The target is the mitochondrial Cx9C motif-containing protein 4 of Yarrowia lipolytica.

Target sequence: MAEEEIDYNSQPCHAYACRIQDCLQRSGYNESKCTKLIDELYECCAKFYMSKGEDARSTSCPKPNLLKLKIQQRESKDVDAVLLEFAKK

Starting antibody Fv, numbered sequentially along each chain: VH: QVQLVQSGAEVKKPGASVKVSCKASGYTLTRYNIHWVRQAPGQGLEWMGYIDPEDGETKYAQNFQDRVTMTRDTSISTAYMELSRLRSDDTAVYYCARRRRFNLINPPAYWGQGTTVTVSS VL: DIVMSQSPSSLSASVGDRVTITCKSSQSLLDSDVDVYDLAWYQQKPGKSPKLLIYWSSFLYSGVPDRFSGSGSGTDFTLTISSLQPEDFATYYCQQDYSGWTFGQGTKLEIK

Predicted structure:
Amino acid sequence: MAEEEIDYNSQPCHAYACRIQDCLQRSGYNESKCTKLIDELYECCAKFYMSKGEDARSTSCPKPNLLKLKIQQRESKDVDAVLLEFAKK
Amino acid sequence: QVQLVQSGAEVKKPGASVKVSCKASGYTLTRYNIHWVRQAPGQGLEWMGYIDPEDGETKYAQNFQDRVTMTRDTSISTAYMELSRLRSDDTAVYYCARRRRFNLINPPAYWGQGTTVTVSS
Amino acid sequence: DIVMSQSPSSLSASVGDRVTITCKSSQSLLDSDVDVYDLAWYQQKPGKSPKLLIYWSSFLYSGVPDRFSGSGSGTDFTLTISSLQPEDFATYYCQQDYSGWTFGQGTKLEIK
């Protein structure tokens, strides 16, 4: 019998999650030094949901409602207008 | 409001160098790459390369690899493009534009106003 | 390098016309991680910087009139203006954003 397992390398946006983990390890888990990479993950996940629909899932992405909240909590000067429009819906 | 404001027009002789500045406001310079694109009179858009202002890493288009230098000064939120050994066919409008370094949602929607560089003997 | 071939090089049309501009890339522009095409369309008027119209082949940028639309997949992409307005006479460029940047040579849209 073949066992089913999750291939994390094939999950949408997995590489962005890996870059964040690398940054956190190098910075002693100081998230403030990794904000650019965290925002890049949020942008990848928004792109994923805009393309595939909000019923789609990736192990590397927050669910749509949490992602929208995270985007809304960012300073607007550092958030692209396309991302803000996604978060409003 | 995001703005990219470029330095003024330049007139140069062949063999000289030119350095164009691009001052960013309304956002944090180090969060986006700065791309440089030029447009000769009556011609299309030609990509020159980009700089990541966070660490200063650059990628240059092959045609410019040995003549272009891109730098930045994060303390004044400014990126620079310098083109050396100028030729008459370097006469163009030079634009800066911002974009994140990865294939992400932020298309290059914000461009500087352009800097006219004229190279004539 | 990804080559972008744009057609036609120029086009004459009247206010109210429907126009179509095509763009072909030398390789697929698909970001398979998120299933989007890294293809943008720009409008440029003389003396002005390019203005973004469409990103990811078919997404309308904020503030752009909905008479502009984009379509296509893989290597073949289209910009359509459903009913030309006087302010639409300009030069249009496609751009791949997949690996570096490459622009099509442009399409000049002129008044007939």

Nothing here is measured: all structures and binding outcomes are computed predictions.

## Variant 1: Three charged positions

The first mutations are VH R31→W/VH E54→W/VL D33→R. In the starting design, our first incumbent, VH R31 forms a salt bridge with target D39 and rests against D78, while VH E54 pairs with target K36. VL D33 touches target P12 and hydrogen-bonds to the C13 backbone.

Computationally, this variant binds less favorably than the incumbent and is dropped. It has no reliable pose, but tryptophan cannot form either salt bridge, which plausibly contributes.

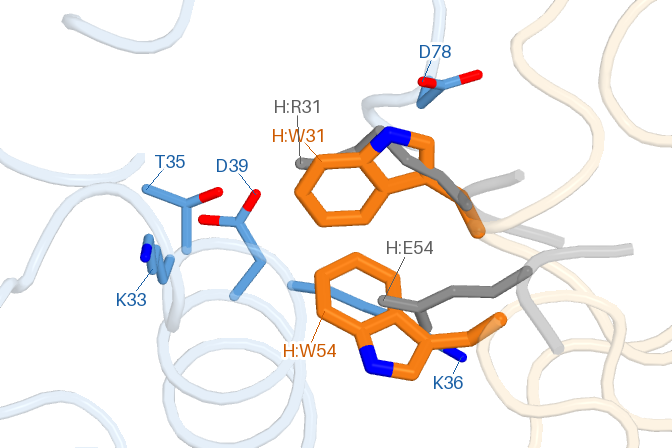
VH R31→W/VH E54→W near target K36, D39 and D78, with old side chains gray, new ones orange and target residues blue. In every panel, a dashed line is a polar contact in that particular model; the discussion ignores those that don't recur across predictions.

## Variant 2: CDR-H3 and CDR-L1

Next comes VH F102→S/VL L30→Y/VL D35→G. VH F102 lies against target Y16, R19 and E40, and VL L30 has no steady partner. VL D35 pairs with target K52 and makes a backbone hydrogen bond to S51.

Predicted association is disfavored relative to the incumbent, which stays. Two contacting side chains disappear as a bulky one arrives, and without a dependable pose their effects cannot be separated.

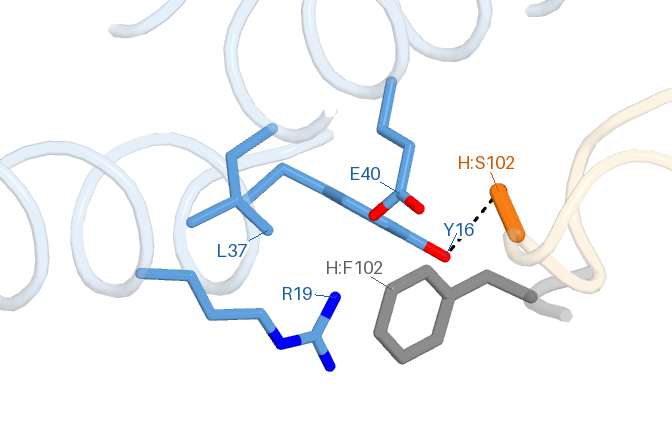
VH F102→S beside target Y16, R19, L37 and E40.

## Variant 3: Around target Y16 and K47

VH F102→S/VH N103→A/VL V36→I removes the same ring and alters two neighbors of target K47. VH N103 makes a backbone hydrogen bond to that lysine, and VL V36 leans on it.

This mutant is expected to bind less avidly than the incumbent, though with some doubt, and is not kept. Its placement is too uncertain for contacts to explain why.

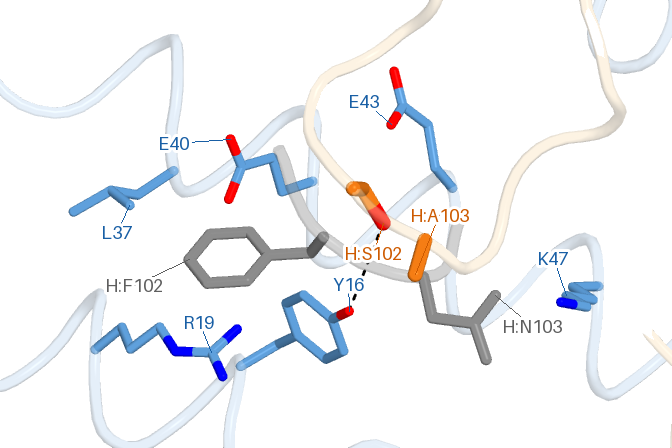
VH F102→S/VH N103→A with target Y16, R19, E40, E43 and K47.

## Variant 4: Three aliphatic side chains

VH I105→F/VL V34→F/VL V36→I enlarges three hydrophobic residues. VH I105, in CDR-H3, touches target E43 and V82. In CDR-L1, both valines meet target K47, and VL V34 also touches target F48 and hydrogen-bonds through its backbone to S51.

According to the prediction, this variant binds far better than the incumbent, and all three mutations carry forward.

VH F105 now spans target A46, K47, M50, V82 and L83. VL F34 adds target C13 and C44 to the valine's contacts, and VL I36 adds target S51. Broader nonpolar burial probably outweighs losing the VL D33 contacts and the bridge from VH D52 to target K36, although no single mutation can take the credit.

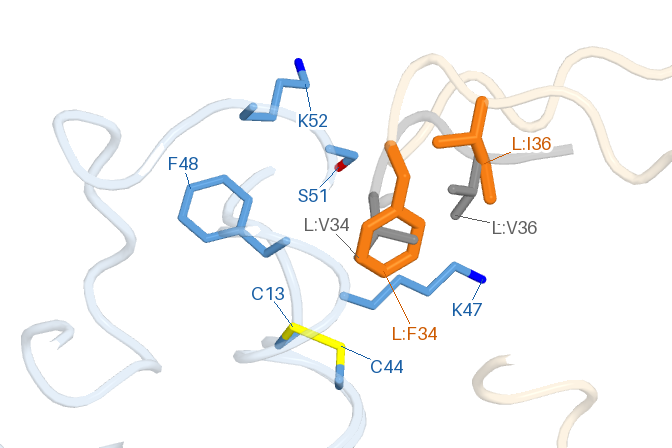
VL V34→F/VL V36→I among target C13, C44, K47, F48 and S51.

## Variant 5: An aspartate in CDR-H3

In VH L29→F/VH F102→S/VH N103→D, only F102 starts with substantial contacts, on target Y16, R19 and E40. VH N103 grazes target K47, and VH L29 has no stable contact.

With these mutations, predicted binding is likely to be comparable, so the incumbent stays. VH S102 touches target E40 and hydrogen-bonds to E43, while the other two new residues find no partner. A small hydroxyl side chain may suit this acidic spot about as well as a ring.

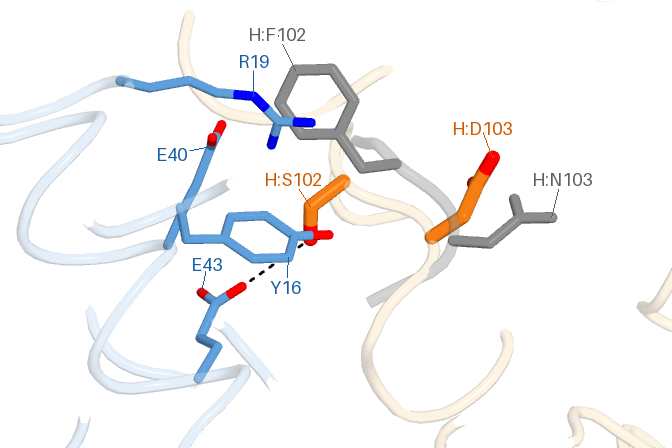
VH F102→S/VH N103→D near target Y16, R19, E40 and E43.

## Variant 6: Three consecutive residues

VH F102→S/VH N103→K/VH L104→T revisits those two CDR-H3 positions and adds L104, which sits against target Y16, E40 and C44.

Computationally, it binds comparably to the incumbent and is not adopted. VH S102 touches target Y16, VH K103 makes a backbone hydrogen bond to target K47, and VH T104 contacts target Y16, E43 and C44. Threonine seems able to cover much of the leucine's site.

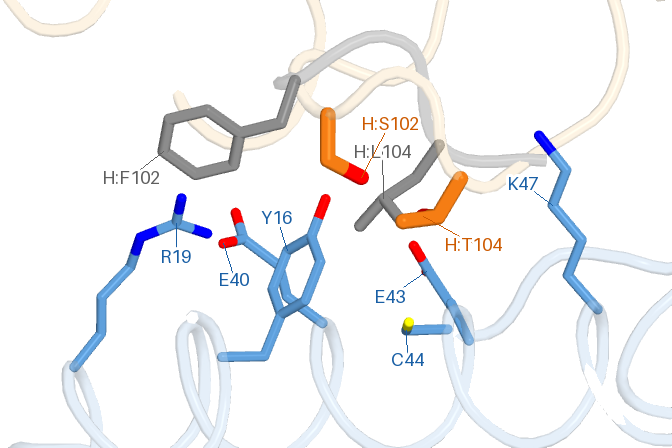
VH F102→S/VH L104→T with target Y16, E40, E43 and C44.

## Variant 7: Histidine, tyrosine and glutamate

Here the mutations are VH T28→H/VH F102→Y/VL I36→E. VH T28, in CDR-H1, hydrogen-bonds to target D78, VH F102 covers the target Y16 patch, and VL I36 rests on target K47 and S51.

Modelled association is strongly disfavored relative to the incumbent, which remains. No trustworthy pose emerges. One possibility is that glutamate, even near a lysine, is a poor substitute for nonpolar packing, but either VH mutation could also be responsible.

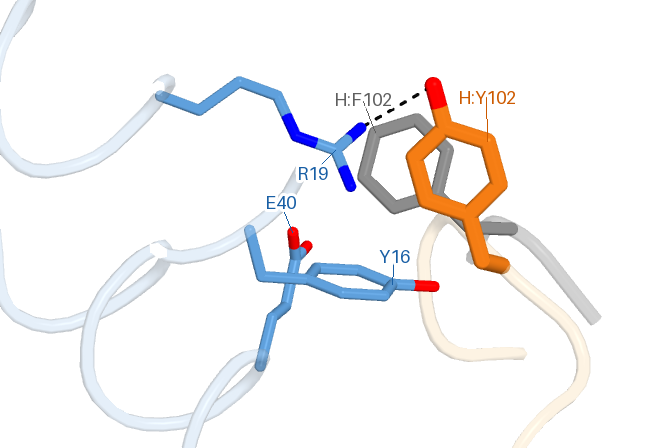
VH F102→Y beside target Y16, R19 and E40.

## Variant 8: Three amides in VH

VH T30→Q/VH R31→N/VH R100→N replaces a threonine that brushes target K36, along with two arginines. VH R31 forms salt bridges with target D39 and D78, and VH R100 with target E43.

This mutant is expected to bind far less avidly than the incumbent and is discarded. Its contacts are unresolved, but short, neutral asparagines would presumably lack the reach and charge to engage those carboxylates.

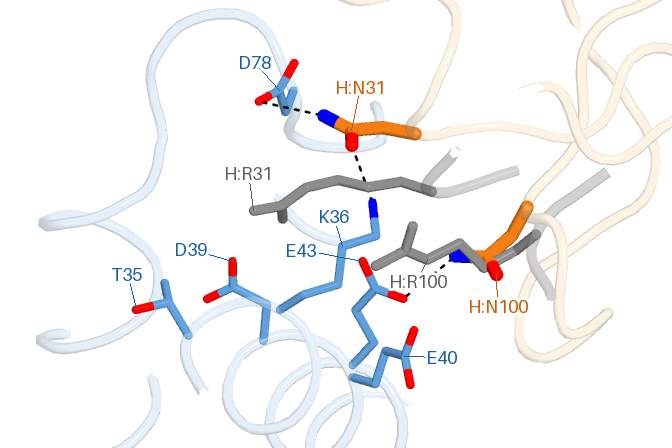
VH R31→N/VH R100→N near target K36, D39, E43 and D78.

## Variant 9: CDR-H3 and CDR-L2

VH R100→N/VH N106→H/VL Y61→I again changes the arginine paired with target E43. VH N106 only skims target D80 and V82, while VL Y61 lies against that valine.

According to the prediction, binding is far worse, and the incumbent holds. There is no reliable pose to inspect. Two large losses now share VH R100→N, making it a suspect, although neither isolates it.

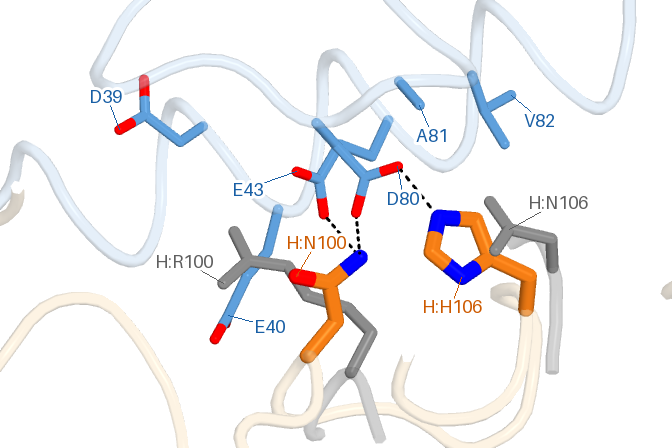
VH R100→N/VH N106→H with target E43, D80 and V82.

## Variant 10: One ring out, another in

The next combination is VH F102→S/VH P107→F/VL D35→G. VH F102 still contacts target Y16, R19 and E40, VH P107 in CDR-H3 has no steady partner, and VL D35 pairs with target K52.

With these changes, predicted binding is likely to be better, and this variant becomes the incumbent.

VH F107 reaches target V82, VH S102 just brushes target E43, and VL G35 makes no lasting contact. Nearby, VH F105 gains target E43 and framework residue VL Y55 gains target M50. Extra hydrophobic packing may compensate for several lost salt bridges. The serine and glycine also appear in variant 2, so their value cannot be judged apart from their background and companions.

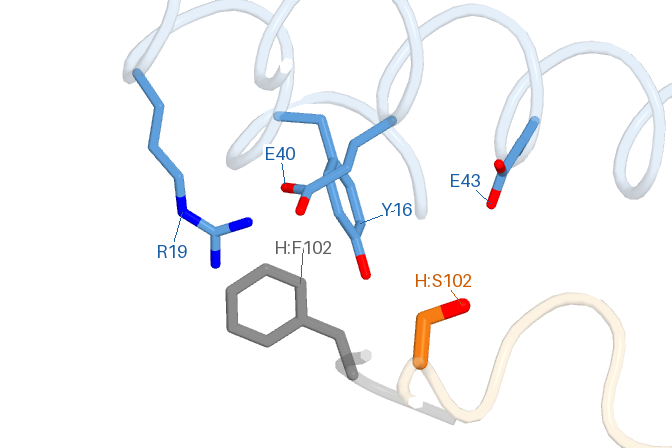
VH F102→S near target Y16, R19, E40 and E43.

## Variant 11: Isoleucines in CDR-H3

VH F105→I/VH F107→I/VL D97→S replaces two rings and a CDR-L3 aspartate without target contacts. VH F105 touches target E43, K47, M50, V82 and L83, and VH F107 shares target V82.

Computationally, this variant binds less favorably than the incumbent and is rejected. VH I105 keeps only a glancing contact with target V82, and neither other new residue engages. The salt bridge from VH R100 to target E43 also goes. Hydrophobicity alone seems insufficient here, probably because isoleucine lacks the ring's reach and area.

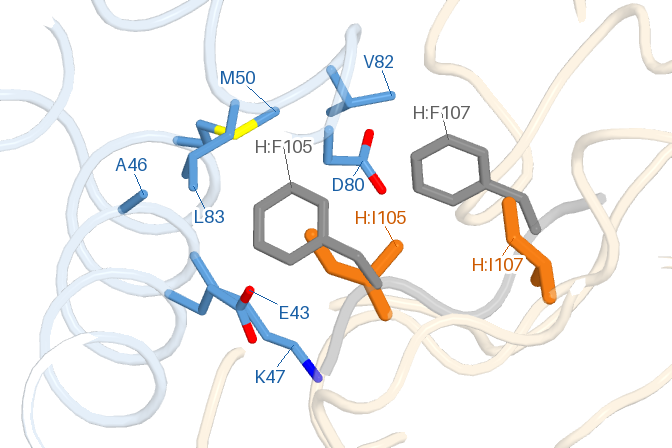
VH F105→I/VH F107→I among target E43, K47, M50, V82 and L83.

## Variant 12: Along the target helix

In VH N103→T/VH L104→F/VL F59→I, both original VH residues make backbone hydrogen bonds to target K47. VH L104 also nestles among target Y16, E43, C44 and K47, and VL F59 in CDR-L2 covers target M50.

Predicted association is heavily disfavored relative to the incumbent, which stays. The new pose is unreliable. Phenylalanine might crowd a site that accepts leucine or threonine, or losing the ring on target M50 might be costly.

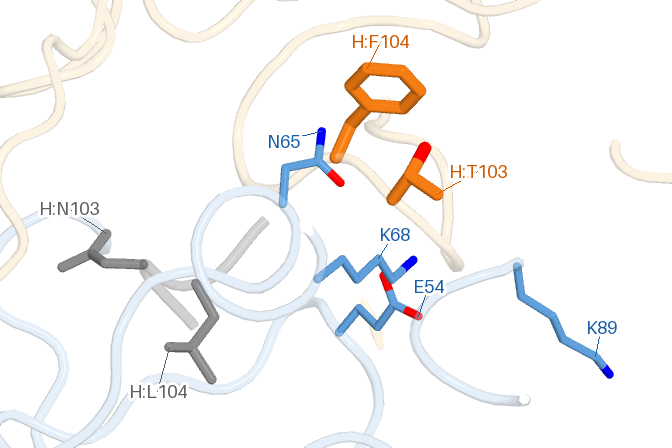
VH N103→T/VH L104→F, with the old binder overlaid on the new pose, and target E54, N65, K68 and K89.

## Variant 13: Around target M50 and S51

VH L29→F/VL I36→V/VL F59→K alters one noncontacting VH residue and two contacting ones: VL I36 on target K47 and S51, and VL F59 on target M50.

This mutant is expected to bind less avidly than the incumbent and is set aside. VL V36 and VL K59 only graze those partners, and VH R100 loses its salt bridge with target E43. Looser packing along the helix is a reasonable explanation.

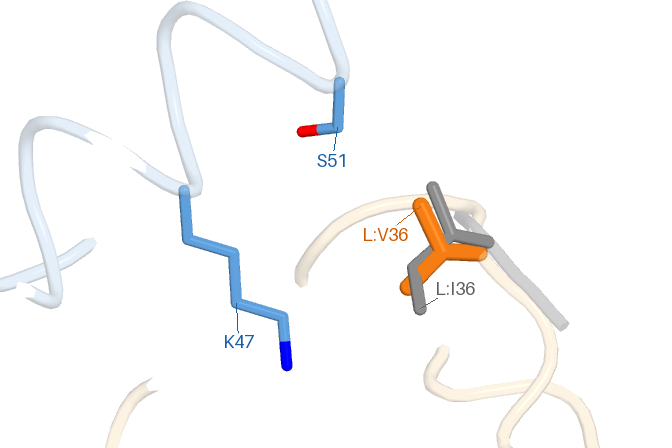
VL I36→V beside target K47 and S51.

## Variant 14: Two serines and a valine

Next is VH P53→S/VL D33→S/VL Y61→V. VH P53 in CDR-H2 has no steady contact, VL D33 skims target P12, and VL Y61 rests on target V82.

According to the prediction, it binds much like the incumbent, which is retained. VL S33 lightly touches target N9, P12 and K52, and the other new residues make no stable contact. Both VL position 61 and VH F107 let go of target V82, perhaps offset by new bonds from VH R31 and VH R100 to target D78.

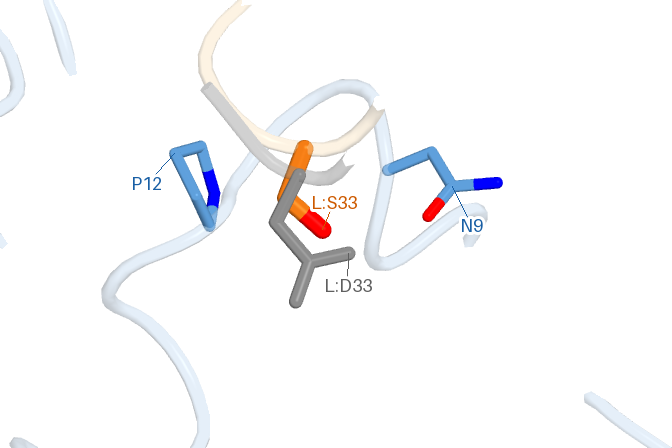
VL D33→S near target N9 and P12.

## Variant 15: A shift in charge

VH R99→Q/VH A109→S/VL S32→D changes two CDR-H3 residues and one in CDR-L1, making the binder more negative. None of the originals steadily touches the target.

With these mutations, predicted binding is likely to be better, and all three join the incumbent.

The new residues make no steady contact either, so direct interactions do not explain the gain. Elsewhere, hydrogen bonds appear from VH Y32 to target D80, VH R100 to the target D78 backbone, and the VH S102 backbone to target Y16, while two others vanish. A subtle change in loop shape or electrostatics is possible.

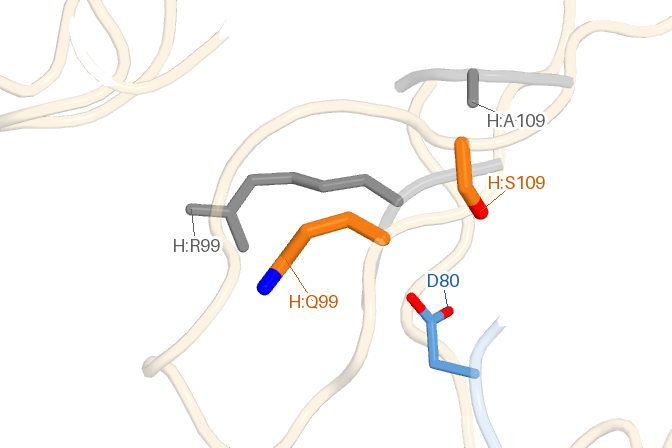
VH R99→Q/VH A109→S with target D80.

## Variant 16: Three loops

VH T28→E/VH S109→G/VL D33→I replaces a threonine hydrogen-bonded to target D78, a noncontacting serine, and an aspartate that skims target N9, P12 and K52.

Modelled association is on par with the incumbent, which stays. VH E28 grazes target K77 and D78, VH G109 has no partner, and VL I33 settles on target P12. Added packing may balance lost polar contacts, including the bridge from VH R98 to target D80.

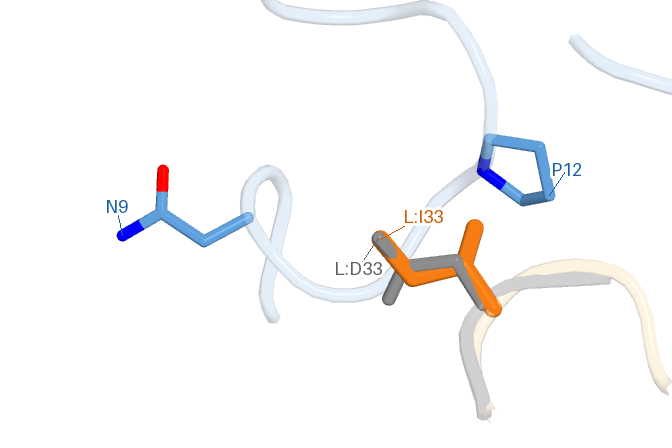
VL D33→I beside target N9 and P12.

## The resulting design

The overall best is variant 15, which combines the mutations of variants 4, 10 and 15. It has a confidently modelled interface and is predicted to bind far better than the start.

Final sequence: VH: QVQLVQSGAEVKKPGASVKVSCKASGYTLTRYNIHWVRQAPGQGLEWMGYIDPEDGETKYAQNFQDRVTMTRDTSISTAYMELSRLRSDDTAVYYCARQRRSNLFNFPSYWGQGTTVTVSS VL: DIVMSQSPSSLSASVGDRVTITCKSSQSLLDDDFGIYDLAWYQQKPGKSPKLLIYWSSFLYSGVPDRFSGSGSGTDFTLTISSLQPEDFATYYCQQDYSGWTFGQGTKLEIK

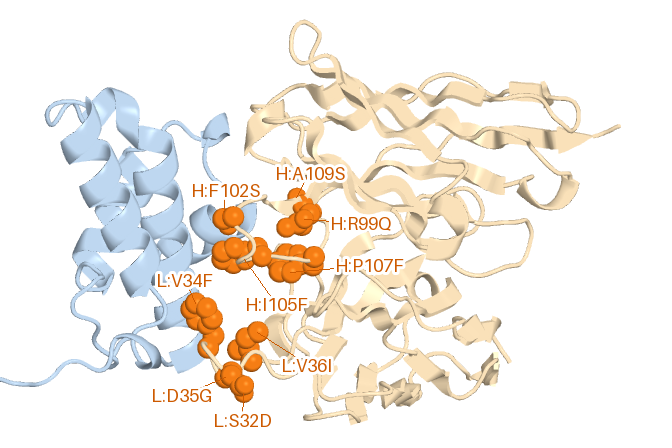
The final complex, with the target pale blue, the binder pale orange and side chains that differ from the start as orange spheres.

The predictions favor broad hydrophobic coverage of the target helix from C44 to S51, and of target V82 and L83. That means aromatic rings at VH 105, VH 107 and VL 34, with isoleucine at VL 36 and VL Y55, W56 and F59 around target M50. Target K47 is central, offering its aliphatic stem for packing and its charge to VL D31.

They also favor complementary charges alongside this patch: VH R31, R98 and R100 facing target D39, D80 and E43 respectively, and VH E54 facing target K36. Serine suffices at VH 102 once the larger hydrophobic residues are present, and VH 104 accepts leucine or threonine.

Because mutations come in groups, individual warnings are inferences. Still, the predictions argue against removing VH R31 or R100, enlarging VH L104, shrinking the rings at VH 105 and 107, or putting a charge at VL 36 or 59.